Designing a nanobody against a Streptomyces PqqD family chaperone

The target is a lasso peptide biosynthesis PqqD family chaperone from Streptomyces: MTPLMAEQVSVVETEYGMVLLDERTGEYWQLTPSASTIVARLRDGGGVEEAVVALTRAFDVNEETARRDTLALVERLVQLQVMTR

The starting binder is this nanobody, numbered sequentially along its chain: EVQLVESGGGLVQPGGSLTLSCAASGSTSSINIMAWYRQAPGKKRELVAGINREGSPLYMDSVKGRFTISRDNAKNSVYLQMNSLRAEDTAVYYCAAGVWERWFVSFDYWGQGTLVTVSS

Computed backbone of the complex, before any changes:
């Protein structure tokens, strides 16, 4: 199952990371660098495994930790209605 | 706890300028992003501009080129210079402060708002 960005959410790339804007509510989130890496891969149609690979290449983190963090972030974004499953 | 106090709203003619100020007090060391939102009558609240601790700004397209956000970290204050004002800029303007959660900055603190009216 590949999570998707909710239709009302816009993604803006900035010098300091990715910003998510919920155009329905006006809420705005600046993501951490690791969260930005995860969302960038998922936004482009990638799955969790592509995000895990991106994390292990960009940060000093092992695959098991990267997978745990990826799944935790997806769960959090679904709770916020920023992503759907 | 963070408290935000806006000032500088008022009545201004189309094409005019106005500067909004927002002062933060309390536990301000946790603030990462400060932002301005606005809400016009009958419309939803929308982001106008944001600025991070390092001074890097973000502007919504509707205000880009006309508004400038700036920040004075020593005073824990953020400013919105609004130029070339139009009737559609009429709204209550809110200051908001965002703090880090584990994955992102979340805007948990809001001011009471200051009214800007652009009218002949």
């Amino acid at each position: 199952m590949t999570p998707l960005m909710a239709e009302q959410v816009s993604v803006v790339e900035t010098e300091y990371g990715m910003v998510l804007l919920d155009e329905r509510t006006g809420e705005y989130w600046q993501l951490t660098p690791s969260a930005s890496t995860i969302v960038a891969r998922l936004r482009d149609g990638g799955g969790v495994e592509e995000a895990v690979v991106a994390l292990t290449r960009a940060f000093d983190v092992n695959e098991e930790t990267a997978r745990r963090d990826t799944l935790a972030l997806v769960e959090r974004l679904v709770q916020l209605q920023v992503m759907t499953r | 706890e963070v408290q935000l106090v806006e000032s500088g709203g008022g009545l201004v003619q189309p094409g005019g300028s106005l500067t909004l100020s927002c002062a933060a007090s309390g536990s301000t060391s946790s603030i990462n992003i400060m932002a301005w939102y606005r809400q016009a009558p009958g419309k939803k609240r929308e982001l106008v501009a944001g600025i991070n601790r390092e001074g890097s700004p973000l502007y919504m397209d509707s205000v880009k080129g006309r508004f400038t956000i700036s920040r004075d970290n020593a005073k824990n204050s953020v400013y919105l210079q609004m130029n070339s004002l139009r009737a559609e800029d009429t709204a209550v303007y809110y200051c908001a402060a965002g703090v880090w959660e584990r994955w992102f900055v979340s805007f948990d603190y809001w001011g009471q708002g200051t009214l800007v009216t652009v009218s002949s």

All structures and binding effects here are computed rather than measured, and may be mistaken.

1. Suppose I33N is introduced in the binder's CDR1. What happens to binding? It is predicted to stay put. I33 rests against the target's strand residues Y28 and Q30, whereas asparagine makes a hydrogen bond to Q30. Trading nonpolar packing for a polar bond appears to be an even exchange, and the starting design remains the running best.

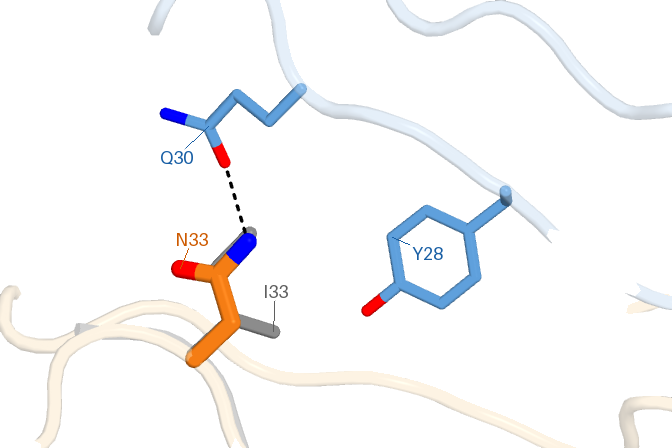
I33N is shown beside target Y28 and Q30, with the old side chain in gray, the new one in orange and target residues in blue. The close-ups each come from a single predicted structure, whose polar contacts are dashed; the text goes by what most predictions agree on, which may be fewer bonds.

2. Is S106K, in CDR3, predicted to be an improvement on the running best? No, the two are roughly equal. Neither serine nor the longer, positively charged lysine keeps a steady contact with the target here, which may be why the change matters so little. It is not kept.

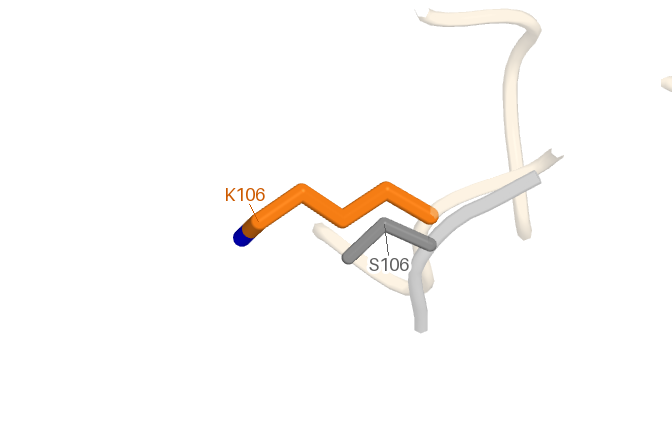
S106K is shown with no target residue near enough to be drawn.

3. Is the F104W design better, worse or the same for binding the target? About the same, by prediction. F104, in CDR3, nestles among target W29, L31, R76 and L80, where a strand meets a helix. Tryptophan keeps these neighbors and also reaches L77, but the salt bridge from binder E101 to target R76 disappears. The gain and loss may cancel, and F104 stays.

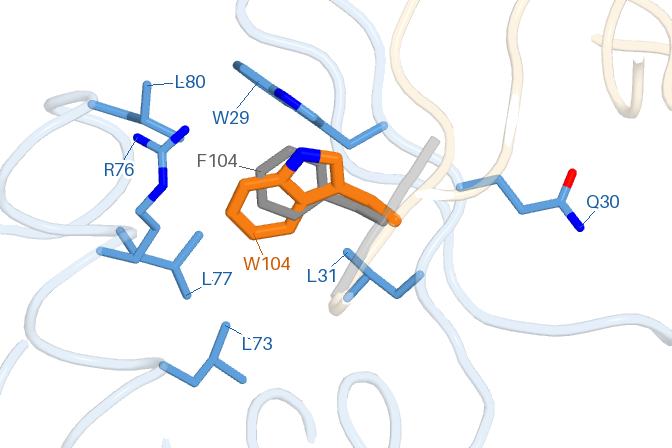
F104W is shown among target residues including W29, L31, R76, L77 and L80.

4. Does a design with S56H and L58M in CDR2 and F104V in CDR3 bind less well than the running best? Yes, weaker binding is predicted. Beforehand, binder S56 lies against target Y16, binder L58 against target V19 and Y28, and binder F104 in its largely hydrophobic patch. The new design cannot be placed reliably on the target. Valine may be too small to stand in for the ring, but no single change can be blamed, and all three are dropped.

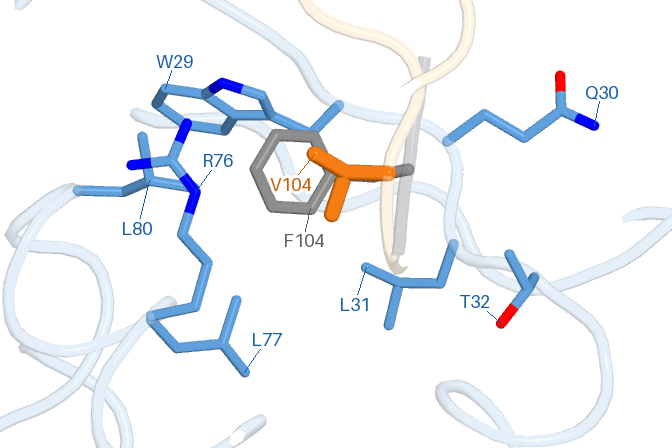
F104V is shown with target residues including W29, L31, R76 and L80.

5. Is it worth combining I33N in CDR1 with S106K and D108Q in CDR3? Probably, yes: a gain in binding is predicted. N33 again forms a hydrogen bond to target Q30, K106 sits near the like charge of target R76, and position 108 has no lasting target contact before or after. These contacts do not explain the gain. The first two changes are each neutral alone, so either D108Q or the combination could be responsible. All three carry forward in the new running best.

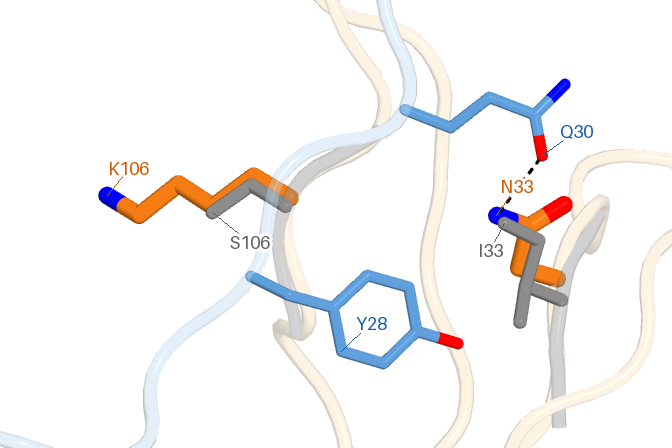
I33N and S106K are shown with target Y28 and Q30.

6. What happens to binding with M34Y in CDR1, N52D in CDR2 and W100M in CDR3? It is expected to hold about level. Binder W100 lies across target Q30, L31 and T32, while methionine only grazes T32. Position 34 loses its faint touch on target Y28, and position 52 stays against target Y16. Elsewhere, binder A35 and Y37 settle onto target Y28 and binder L58 onto target T14, perhaps making up for the missing tryptophan. None of the changes is kept.

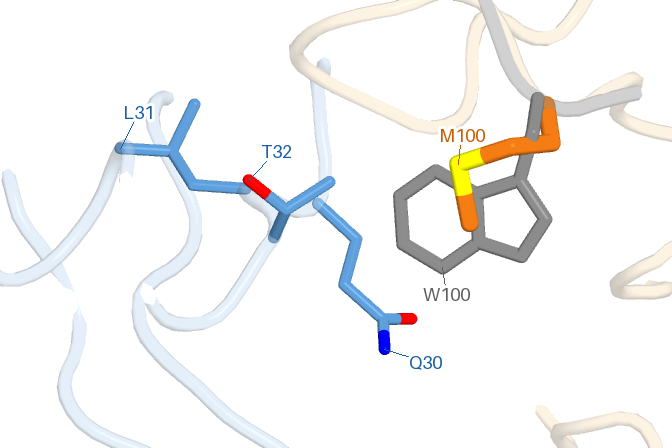
W100M is shown beside target Q30, L31 and T32.

7. Would S56K, in CDR2, be a predicted improvement on the running best? No, it comes out roughly equal. Binder S56 both touches target Y16 and makes a backbone hydrogen bond with it. Lysine keeps only the packing, and binder W100 loses contact with target Q30. The long side chain may cover the ring well enough to compensate, or the lost contacts may be minor. S56 stays.

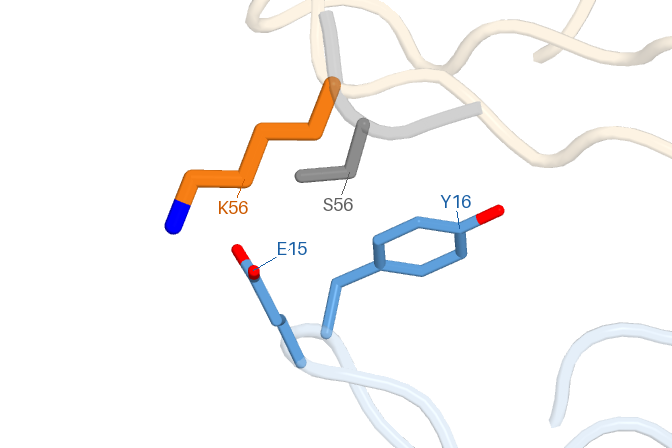
S56K is shown beside target E15 and Y16.

8. Is N33E, in CDR1, better, worse or the same as the running best? Worse, according to the prediction. N33 has a hydrogen bond to target Q30, but with glutamate no dependable bound arrangement emerges. One possibility is that a longer, charged side chain is hard to accommodate where isoleucine and asparagine both fit. The change is discarded.

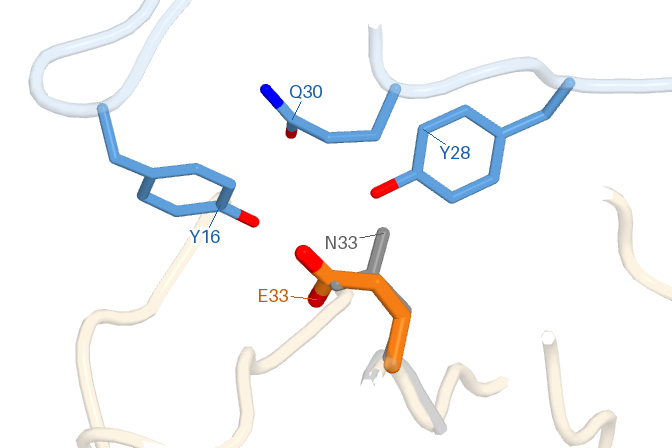
N33E is shown with target Y16, Y28 and Q30.

9. Does the R102G design bind less well than the running best? Yes, it is modelled as weaker. R102, in CDR3, forms a salt bridge with D69 on a target helix, whereas glycine merely brushes target T32. The hydrogen bond from framework residue Y37 to the backbone of target G26 also goes. Losing the charge pair is a likely cost, and glycine may loosen the loop as well. R102 is retained.

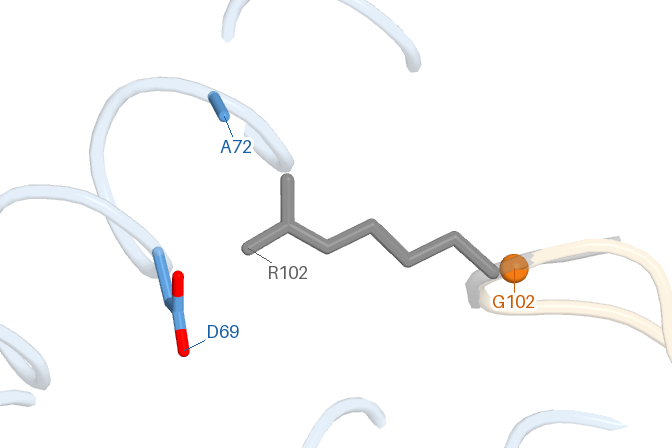
R102G is shown near target D69 and A72.

10. How about A35R in the binder's CDR1 with G50Y and N52V in CDR2: are they worth making? Probably not, as binding is predicted to fall sharply. The small binder residues A35 and G50 just reach target Y28, and N52 leans on target Y16. The new design has no trustworthy placement. Arginine and tyrosine could crowd the space that Y28 occupies, although the three effects cannot be separated. The running best is unchanged.

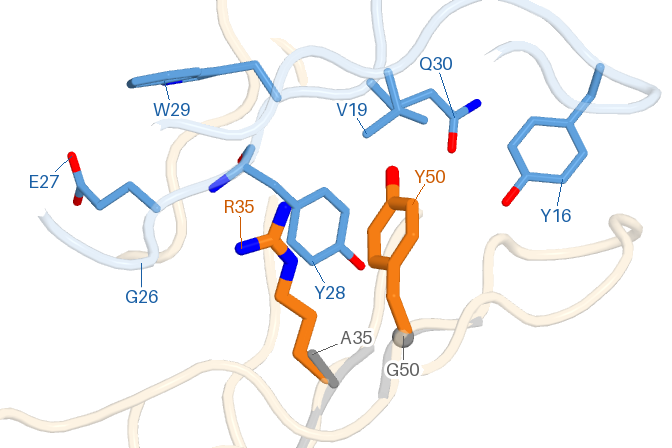
G50Y and A35R are laid onto the earlier design's pose, near target residues including Y16, V19, Y28 and Q30.

11. If W103G is made in CDR3, what happens to binding? It is predicted to decrease. Binder W103 pairs its backbone with that of target T32 and sets its rings against the target's helical residues A35 and L73. Glycine preserves the backbone bonding but gives up the packing, and the salt bridge from binder R102 to target D69 is lost too. The large side chain therefore seems to anchor this stretch of the loop, and W103 stays.

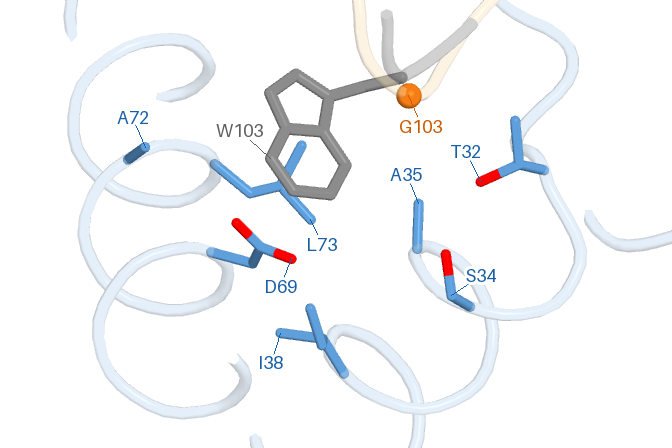
W103G is shown with target residues including T32, A35, D69 and L73.

12. Is N33V, in CDR1, predicted to improve on the running best? No, it is a step backward. Valine cannot make the side-chain hydrogen bond to target Q30 and hardly reaches it. Binder N52 and W100 lose their hold on target Y16 and Q30 respectively, while binder Y37, K44 and L58 gain packing elsewhere. Since isoleucine matches asparagine in the starting design, polarity alone is an unlikely explanation; valine may offer neither the bond nor isoleucine's reach. N33 is kept.

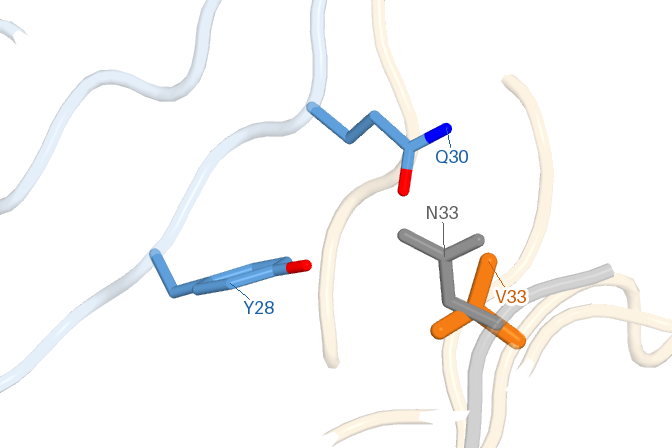
N33V is shown beside target Y28 and Q30.

13. Is a design with G50L in CDR2 and R102A and F107W in CDR3 better, worse or the same? Its predicted binding is worse. L50 fits against target Y16 and Y28, W107 stays on target Y28, and binder K44 and L58 pick up contacts. Yet alanine gives up the salt bridge to target D69, and binder Y37 loses its bond to target G26. The same losses accompany R102G, which makes R102A the leading suspect, though it is not isolated here. All three changes are dropped.

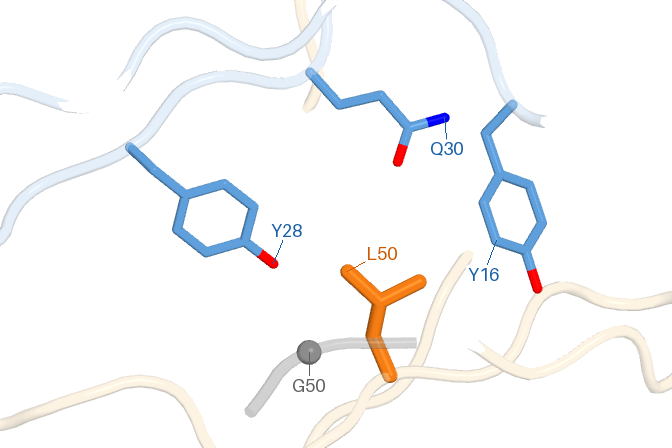
G50L is shown with target Y16, Y28 and Q30.

14. Does the S56Y design bind less well than the running best? No, it is predicted to bind better. This CDR2 position still lies against target Y16, though without serine's backbone hydrogen bond. Lysine makes the same trade with no gain, so the benefit plausibly comes from one aromatic ring meeting another. S56Y joins the running best.

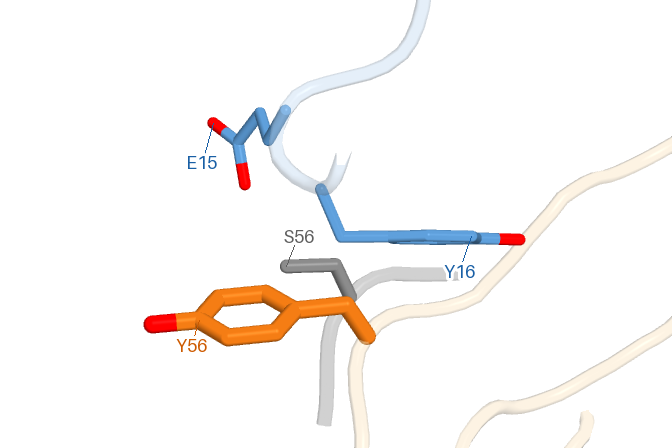
S56Y is shown beside target E15 and Y16.

15. Is F107L, in CDR3, worth making? Probably so, since stronger binding is expected. Leucine sits against target Y28 as phenylalanine does. Binder A35 now presses on Y28 as well, and binder K106 gains a salt bridge with target E27. The smaller hydrophobic side chain may let its neighbors settle closer to this strand. The change is carried forward.

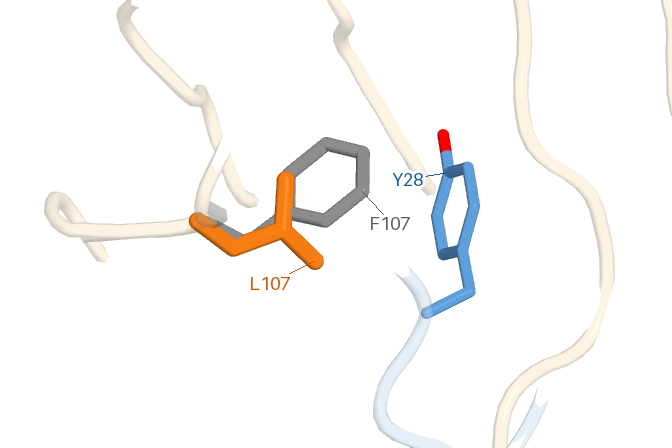
F107L is shown beside target Y28.

16. Suppose W103P is introduced in CDR3. What happens to binding? A large decrease is predicted, and the design has no reliable position on the target. Proline lacks both the broad surface that tryptophan lays on target A35 and L73 and the backbone NH that could bond to target T32. Glycine keeps the backbone bonding and suffers less, suggesting that backbone and side chain both matter. The change is rejected.

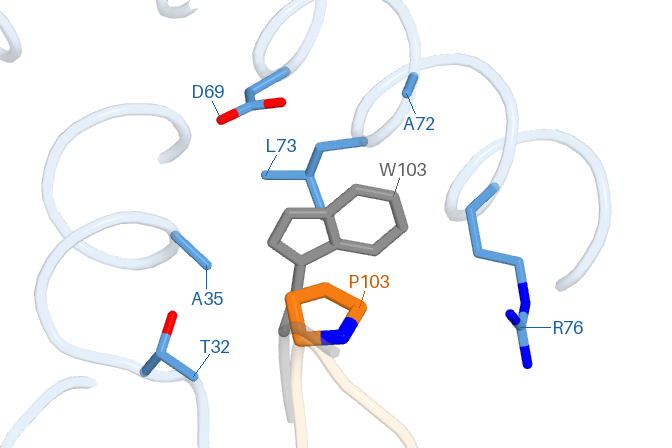
W103P is shown with target residues including T32, A35, D69 and L73.

The best design overall is design 15, which carries I33N, S56Y, S106K, F107L and D108Q: EVQLVESGGGLVQPGGSLTLSCAASGSTSSINNMAWYRQAPGKKRELVAGINREGYPLYMDSVKGRFTISRDNAKNSVYLQMNSLRAEDTAVYYCAAGVWERWFVKLQYWGQGTLVTVSS

It is predicted to bind far better than the start, and its modelled interface is moderately confident.

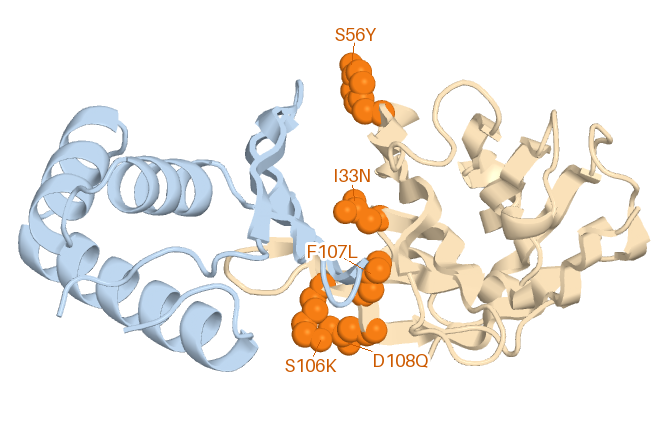
The whole final complex is shown with the target in pale blue, the binder in pale orange and the side chains that differ from the start as orange spheres.

The predictions favor a binder whose CDR3 carries much of the interface. Binder W103 and V105 pair their backbones with target T32 and Q30, and aromatic side chains at 103 and 104 cover hydrophobic surface around target A35, L73, W29, L31 and L80. Complementary charges flank them: binder E101, R102 and K106 meet target R76, D69 and E27 respectively, with the clearest support for R102.

Around target Y28, the predictions prefer leucine to phenylalanine at binder position 107, while 35 and 50 remain small. Against target Y16, they favor tyrosine at 56. Position 33 accepts asparagine or isoleucine, although N33 has no steady contact in the final model. Framework residues Y37, L47 and M60 complete the surface on target G26, Y28 and L21.

The predictions argue against glycine or especially proline at binder position 103, removal of the arginine at 102, and glutamate or valine at 33. Shrinking F104 and enlarging 35 and 50 together also look risky, though that evidence comes only from combined changes.